The target is a response regulator transcription factor from Betaproteobacteria.

Target sequence: MLPHRPLPKPLVCVVDDDEMVRTSLHMLLEVLDMRVSTYASGAAFLDDPFAQDCDVLILDVRMPGLSGLQVQQLLNERHSEVPILFISGHGDIPMAVRAMRAGALDFLQKPFNDQVLIDWIHSAIARREAARRHAAEAAEFRGRLESLTTREREVLDAVMAGKANKVIAADFGISLKTIEQHRGRVMAKLGVRKVADVFRHMQLLEGPASGSSPGDSTAAPGSAH

Starting minibinder, 63 residues: MEEASEALRRKELDYFRRHGPPPPGMKIPYDVIDRAAGITDPEEQRRFRERLARELGRPELAN

Folding the sequences together gives this model.
């Protein structure tokens, strides 16, 4: 197995007005080799310019000043994609439902099992890292597509439509040799060897779920559609 | 694996060196930490908890 290059340690932000909660989570998460920032209020979290770099937000529901739901709303208005786990004292199912409808990933009632919290954090981090890798791959390939000349893009489109080089040459009114040269340049600029690789990379531009099946827009379990 | 286990134990000790022992009444979640370190031998688990409690001057932390 090749040595794994370490990724930056995940940053977990904890927002809770209870000092005991902040202290216990800071201890648990730092000992488990995570970077941790704690905040006594929603306002303190929102005012920190580096808080938007957090990989996971642990957010208390009921706090003086801005509630956890208000913090969530402000983050949604800023188009933040940070995964949020709510924690709540004295089980508040209606608030949990509101948080989940607003995009929270999960909800735990205090006192919570530490291992459940840790497993959730690891899962959220893994999901976020996968999304970043997917976005980086898509951005790199998009840049390669943008390096194509207008003619090269036309050749690519014809190749993606499944046309043989003879057909493309006839359609464009140019020699077969010229099409072979254009196709070679296109494949080189895209960094691929086969047309199948182009299709695979094009799916990255559409996002992880959009190209998986023609019927994906039909009913999901529990859908009101 | 064994280097990762020792690194995690070192980070645990370093945390308390920097921040002091936990407040009274706070429990150390040893089972979560032992699991993350890959330590399953109950005797090794017990020896570390006793070491930590001794170094922090808090014998109740060994529980």
């Amino acid at each position: 197995m090749l040595p794994h290059r370490p990724l930056p340690k995940p940053l977990v932000c904890v927002v809770d007005d209870d000092e005991m909660v902040r202290t216990s989570l800071h201890m648990l998460l730092e000992v488990l080799d995570m970077r941790v920032s704690t905040y006594a209020s929603g306002a303190a979290f929102l005012d920190d310019p580096f808080a938007q770099d957090c990989d996971v937000l642990i957010l208390d529901v009921r706090m003086p000043g801005l509630s956890g739901l208000q913090v969530q709303q402000l983050l949604n208005e800023r188009h933040s994609e940070v995964p949020i786990l709510f924690i709540s004292g004295h089980g508040d199912i209606p608030m949990a439902v509101r948080a989940m409808r607003a995009g929270a990933l999960d909800f735990l009632q205090k006192p919570f099992n530490d291992q459940v919290l840790i497993d959730w954090i690891h899962s959220a981090i893994a999901r976020r890292e996968a999304a970043r890798r997917h976005a980086a791959e898509a951005a790199e390939f998009r840049g390669r597509l943008e390096s194509l000349t207008t003619r090269e893009r036309e050749v690519l489109d014809a190749v993606m439509a499944g046309k043989a080089n003879k057909v493309i040459a006839a359609d464009f009114g140019i020699s077969l040799k010229t099409i072979e040269q254009h196709r070679g340049r296109v494949m080189a600029k895209l960094g691929v060897r086969k047309v199948a690789d182009v299709f695979r990379h094009m799916q990255l531009l559409e996002g992880p779920a959009s190209g998986s099946s023609p019927g994906d827009s039909t009913a999901a379990p529990g859908s009101a559609h | 694996m064994e280097e990762a286990s020792e690194a995690l134990r070192r980070k645990e000790l370093d945390y308390f060196r920097r921040h002091g022992p936990p407040p009274p009444g706070m429990k150390i979640p040893y089972d979560v930490i032992d699991r993350a370190a890959g330590i399953t031998d109950p005797e090794e688990q017990r020896r570390f908890r006793e070491r930590l409690a001794r170094e922090l001057g808090r014998p109740e932390l060994a529980n």

The site is mostly helical. One stretch of the target supplies M20, T23, S24, H26, M27, L28, E30, V31 and L32, followed by D33 in a loop, and another supplies D114, Q115 and I118. The binder faces it with two helices and the loop between them.

All structures and binding changes here come from computational prediction, not from measurement. Each mutant is made from, and compared with, the incumbent, meaning the best design so far.

## Mutant 1: R35Y

R35, in the binder's second helix, rests against target Q115. Does R to Y at position 35 weaken predicted binding?

Result: Yes, greatly, and the incumbent stays. The mutant cannot be placed reliably on the target. A rigid ring may fit poorly where a flexible chain lay.

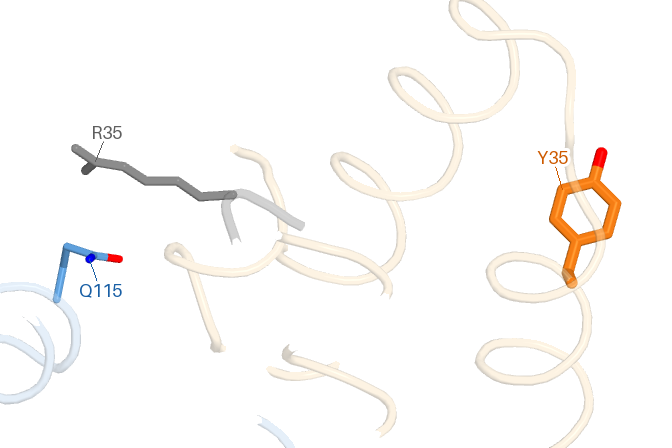
R35Y overlaid on the incumbent's pose near target Q115, with the old side chain gray, the new one orange and target residues blue. Throughout, dashed lines are the polar contacts of just the one model drawn; the discussion ignores those that don't recur across predictions.

## Mutant 2: D34F

D34, in the binder's second helix, has no lasting contact with the target. Could D to F at position 34 cost the binder some of its predicted grip?

Result: No, the modelled grip tightens, and this mutant becomes the incumbent. F34 makes no lasting contact either, so the effect is presumably indirect. Elsewhere, binder Y15 gains a hydrogen bond to the target's M27 backbone, and binder H19 and P23 meet target H26 and M20, respectively. Binder K11 and Y15 lose their respective packing against target D33 and V31.

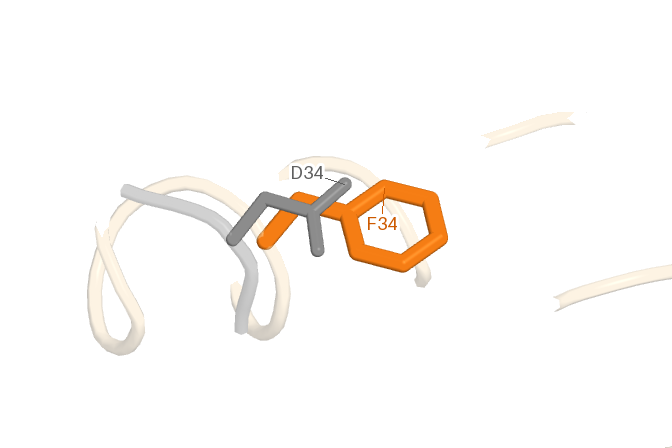
D34F, with no target residue near enough to draw.

## Mutant 3: R35Q

Binder R35 still leans on target Q115. Which better describes the mutant with R to Q at position 35: a stronger predicted binder than the incumbent, or a weaker one?

Result: A weaker predicted binder, with no dependable placement, and it is dropped. Since both glutamine and tyrosine fall short, arginine's reach or charge may matter.

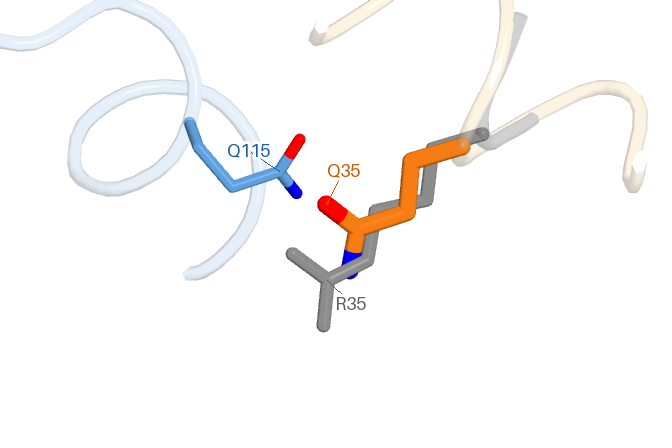
R35Q beside target Q115.

## Mutant 4: L8Q and M26R

Binder L8, in the first helix, grazes target V31, while M26, in the binder's loop, lies against target M20 and M27. Up, down or flat: predicted binding after L to Q at position 8 and M to R at position 26?

Result: Sharply down in the prediction, and neither mutation is kept. No clear binding arrangement emerges. A charge among the target's methionines is a plausible cause, but the two mutations are not separated.

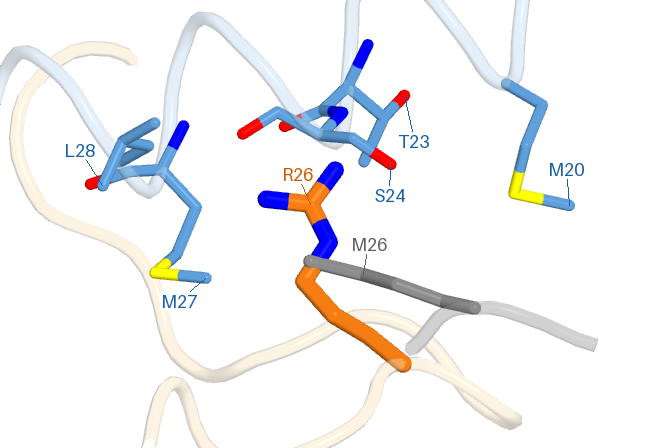
M26R overlaid on the incumbent's pose, with target M20, T23, S24, M27 and L28.

## Mutant 5: I33L

I33, in the binder's second helix, contacts target L28. Does I to L at position 33 make this a weaker binder in the model?

Result: No, it is predicted to be far stronger and becomes the incumbent. Binder L33 reaches target L28, V31 and L32, and binder Y15 regains target V31. Leucine is the same size as isoleucine but branches farther from the backbone, which apparently suits this hydrophobic patch.

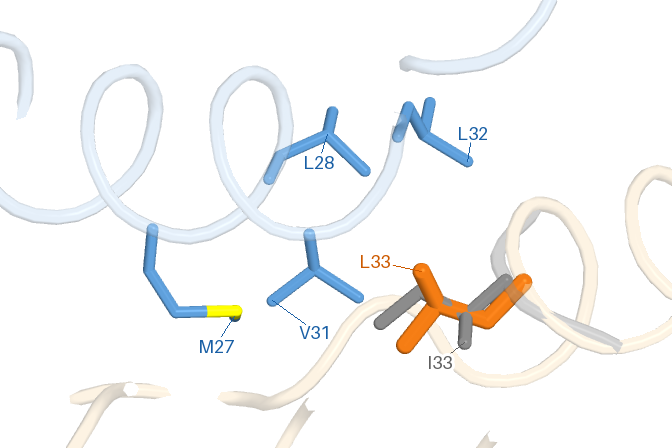
I33L with target M27, L28, V31 and L32.

## Mutant 6: E12F and L33D

Binder E12, in the first helix, touches target V31, and binder L33 covers target L28, V31 and L32. Could E to F at position 12 with L to D at position 33 loosen the predicted grip?

Result: Yes, the modelled grip loosens, and the incumbent stays. F12 still meets target V31, but the new aspartate only skims target V31 and L32. Putting a charge against that nonpolar patch is the likelier cause, though it is not tested alone.

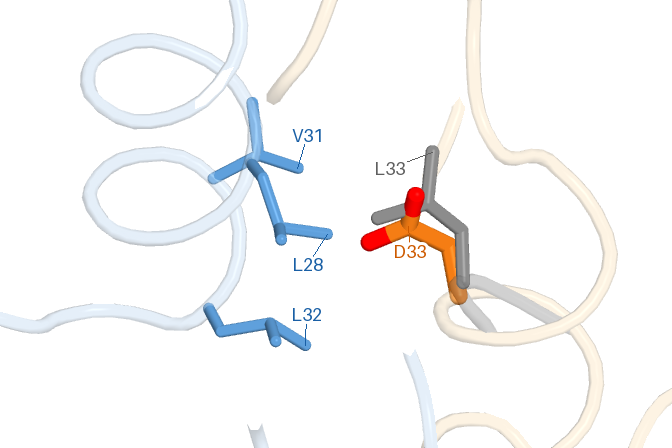
L33D with target L28, V31 and L32.

## Mutant 7: Y15Q and R35K

Binder Y15, in the first helix, lies against target H26, M27, E30 and V31, hydrogen bonding to H26 and the M27 backbone. Binder R35 touches target Q115. With Y to Q at position 15 and R to K at position 35, is the expected binding stronger or weaker?

Result: Much weaker in the prediction, so both are discarded. The mutant has no reliable placement. Losing the ring probably removes important packing, but lysine may also be a poor substitute for arginine.

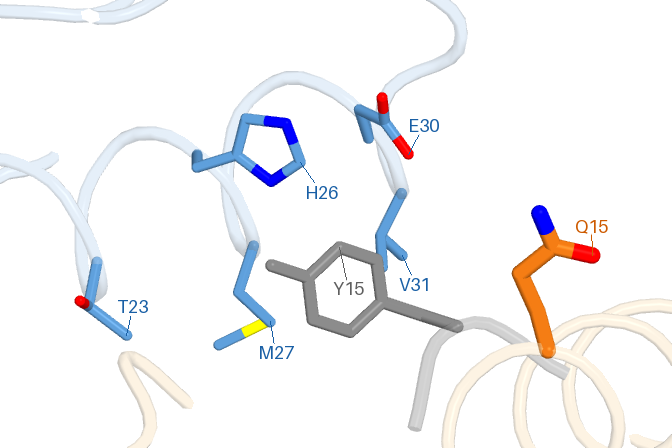
Y15Q overlaid on the incumbent's pose, with target T23, H26, M27, E30 and V31.

## Mutant 8: Y15H and R18P

Binder Y15 has the same contacts, and R18, a turn along the helix, forms a salt bridge with target E30. Up, down or flat: computed binding after Y to H at position 15 and R to P at position 18?

Result: Computed binding is far down, and the incumbent stays. No trustworthy arrangement is found. Proline cannot form the salt bridge and tends to break helices, although this pair alone cannot assign the blame.

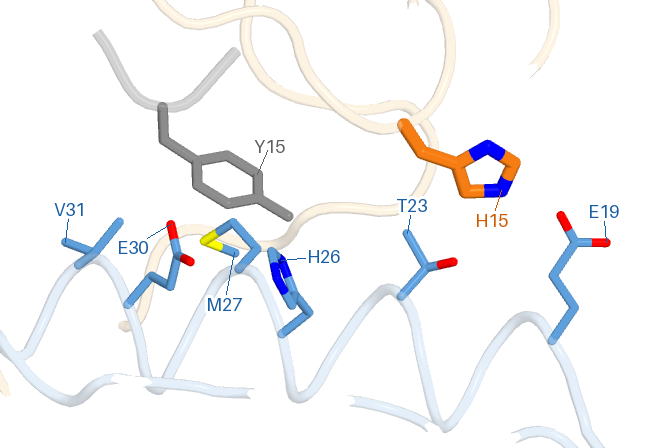
Y15H overlaid on the incumbent's pose, with target E19, T23, H26, M27, E30 and V31.

## Mutant 9: E12I and M26F

Binder E12 touches target V31, and binder M26 now rests on target T23 and M27. Does E to I at position 12 with M to F at position 26 weaken predicted binding?

Result: No, predicted binding strengthens, and both mutations carry forward. Binder I12 contacts target M27 and V31, while F26 spreads over target M20, T23, S24 and M27. Binder P29 loses touch with target D114. Fuller nonpolar packing around target M27 may explain the gain, and either mutation could contribute.

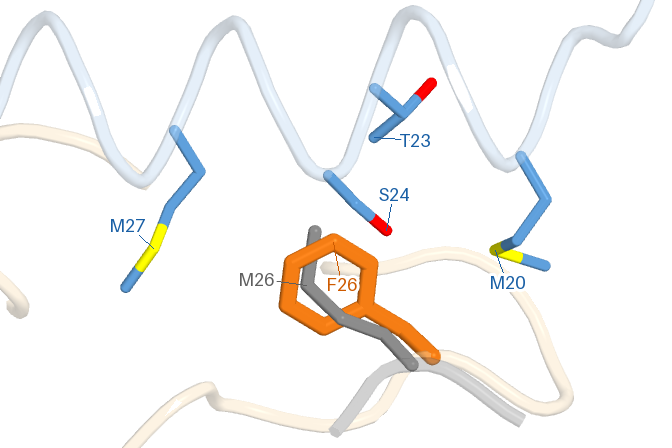
M26F with target M20, T23, S24 and M27.

## Mutant 10: V32L

V32, in the binder's second helix, sits against target L28, D114 and Q115. Could V to L at position 32 cost some predicted grip?

Result: Yes, the computed grip loosens, so valine stays. The leucine keeps target D114 and Q115 but trades L28 for I118. The smaller valine seems to fit better between the two stretches of the site.

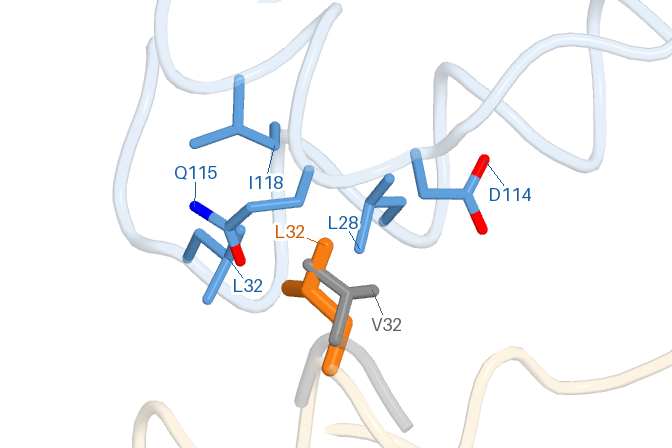
V32L with target L28, L32, D114, Q115 and I118.

## Mutant 11: Y15I and L33M

Binder Y15 contacts target H26, M27 and E30, with its hydrogen bonds intact, and binder L33 covers target L28, V31 and L32. Which does the model favor for Y to I at position 15 with L to M at position 33: stronger binding or weaker?

Result: Far weaker modelled binding, and neither is kept. I15 touches target M27, E30 and V31 without hydrogen bonds, and M33 retains only target V31. Binder I12 loses its contacts and F26 loses target T23. New contacts from binder K11 to the target's V31 backbone and from binder V32 to target L32 apparently cannot compensate. Either mutation could be responsible.

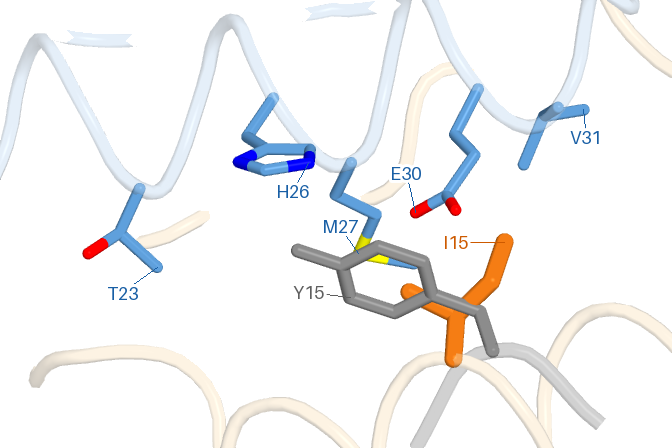
Y15I with target T23, H26, M27, E30 and V31.

## Mutant 12: F26W

Binder F26 lies across target M20, T23, S24 and M27. Up, down or flat: predicted binding after F to W at position 26?

Result: Steeply down in the model, so phenylalanine stays. W26 hydrogen bonds to target S24 but keeps its packing only against M27. The larger ring probably cannot settle onto the same surface.

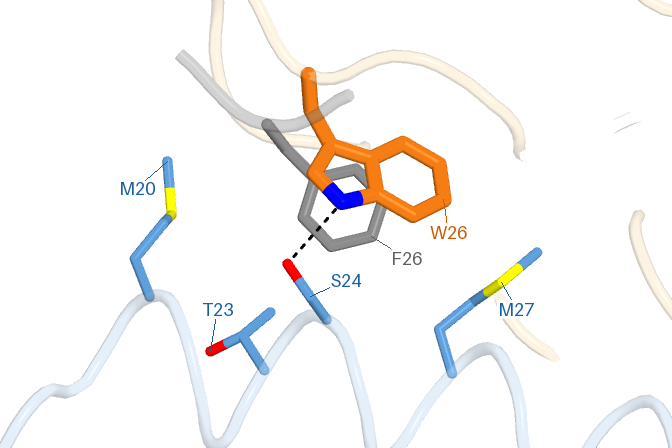
F26W with target M20, T23, S24 and M27.

## Mutant 13: Y15H

Binder Y15 still contacts target H26, M27 and E30, hydrogen bonding to the first two. Does Y to H at position 15, on its own, weaken predicted binding?

Result: No, predicted binding is about unchanged, and the incumbent stays. H15 lies against target H26 and M27 and hydrogen bonds to E30. Target M27 loses binder I12 but gains binder P29. Another polar ring seems sufficient, which points to proline as the problem in mutant 8, though that mutant had a different parent.

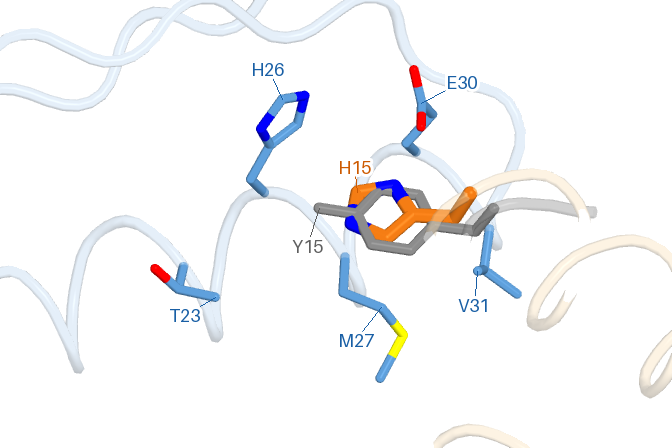
Y15H with target T23, H26, M27, E30 and V31.

## Mutant 14: H19T and A36I

Binder H19, in the first helix, rests on target H26 and hydrogen bonds to E30. Binder A36, in the second, brushes target L32. Could H to T at position 19 with A to I at position 36 cost some modelled grip?

Result: Yes, the predicted grip loosens, and both are dropped. T19 hardly reaches target H26. I36 meets target L32 and I118, but binder V32 loses target L28 and binder L33 loses target V31. The added bulk may displace its neighbors, though the mutations are not separated.

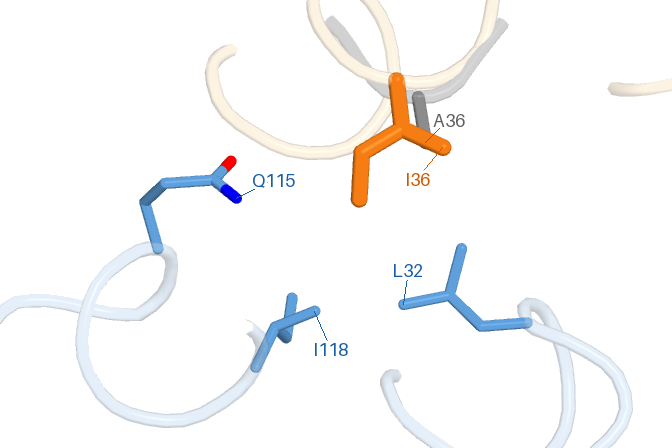
A36I with target L32, Q115 and I118.

## Mutant 15: F26V

Binder F26 spans target M20, T23, S24 and M27. Which better describes F to V at position 26: a stronger predicted binder or a weaker one?

Result: A weaker one in the prediction, and the incumbent stays. V26 holds no consistent contact, and binder I12, P23 and L33 lose target M27, M20 and L28, respectively. Valine is probably too short to reach from the loop.

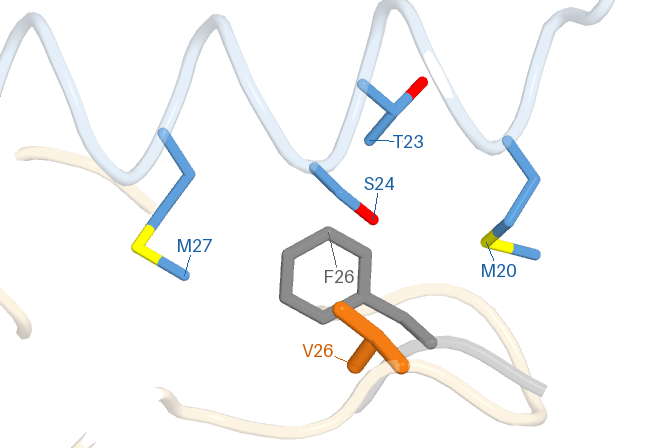
F26V with target M20, T23, S24 and M27.

## Mutant 16: H19N

Binder H19 touches target H26 and hydrogen bonds to E30. Up, down or flat: expected binding after H to N at position 19?

Result: Roughly flat in the model, and histidine is retained. N19 only grazes target H26 and E30, so these contacts appear dispensable. That casts suspicion on A36I in mutant 14, although threonine may behave differently from asparagine.

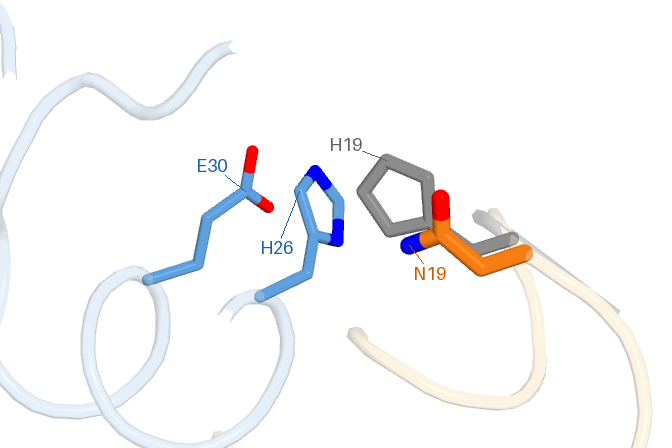
H19N with target H26 and E30.

## The resulting design

The best design is mutant 9, which carries E12I, M26F, I33L and D34F. It is predicted to bind far better than the start, and its interface is modelled with confidence.

Final sequence: MEEASEALRRKILDYFRRHGPPPPGFKIPYDVLFRAAGITDPEEQRRFRERLARELGRPELAN

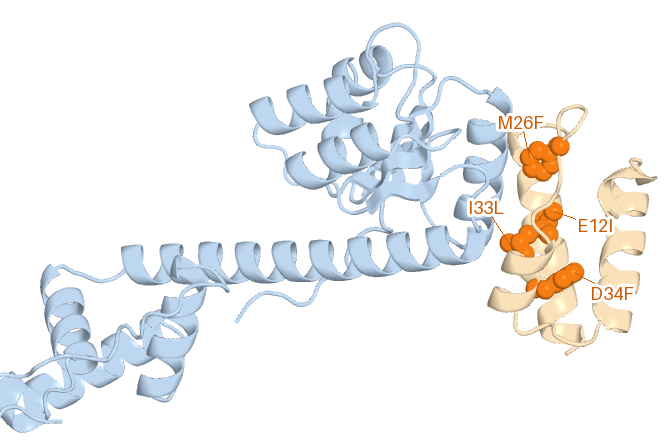
The final complex, with the target pale blue, the binder pale orange and side chains that differ from the start as orange spheres.

## What this target wants

The predictions favor closely fitted nonpolar side chains along the target helix from M20 to L32. Binder position 33 does best with leucine, against target L28, V31 and L32. Binder position 26 favors phenylalanine over both the larger tryptophan and the smaller valine, and position 32 favors valine over leucine. Binder I12 adds packing, though its separate benefit is unknown, and F34 helps for reasons its contacts do not explain.

Beside this core, the predictions favor a hydrogen-bonding ring, tyrosine or histidine, at binder position 15, and arginine at 35 against target Q115. Binder K11 and R18 form salt bridges with target D33 and E30, respectively, though neither is tested alone. Binder position 19 tolerates asparagine.

The clearest things to avoid are tryptophan or valine at binder position 26, leucine at 32, and tyrosine or glutamine at 35. Less certainly, since they come from paired mutations, the predictions also argue against charge at 26 or 33, losing the ring at 15, proline at 18 and extra bulk at 36.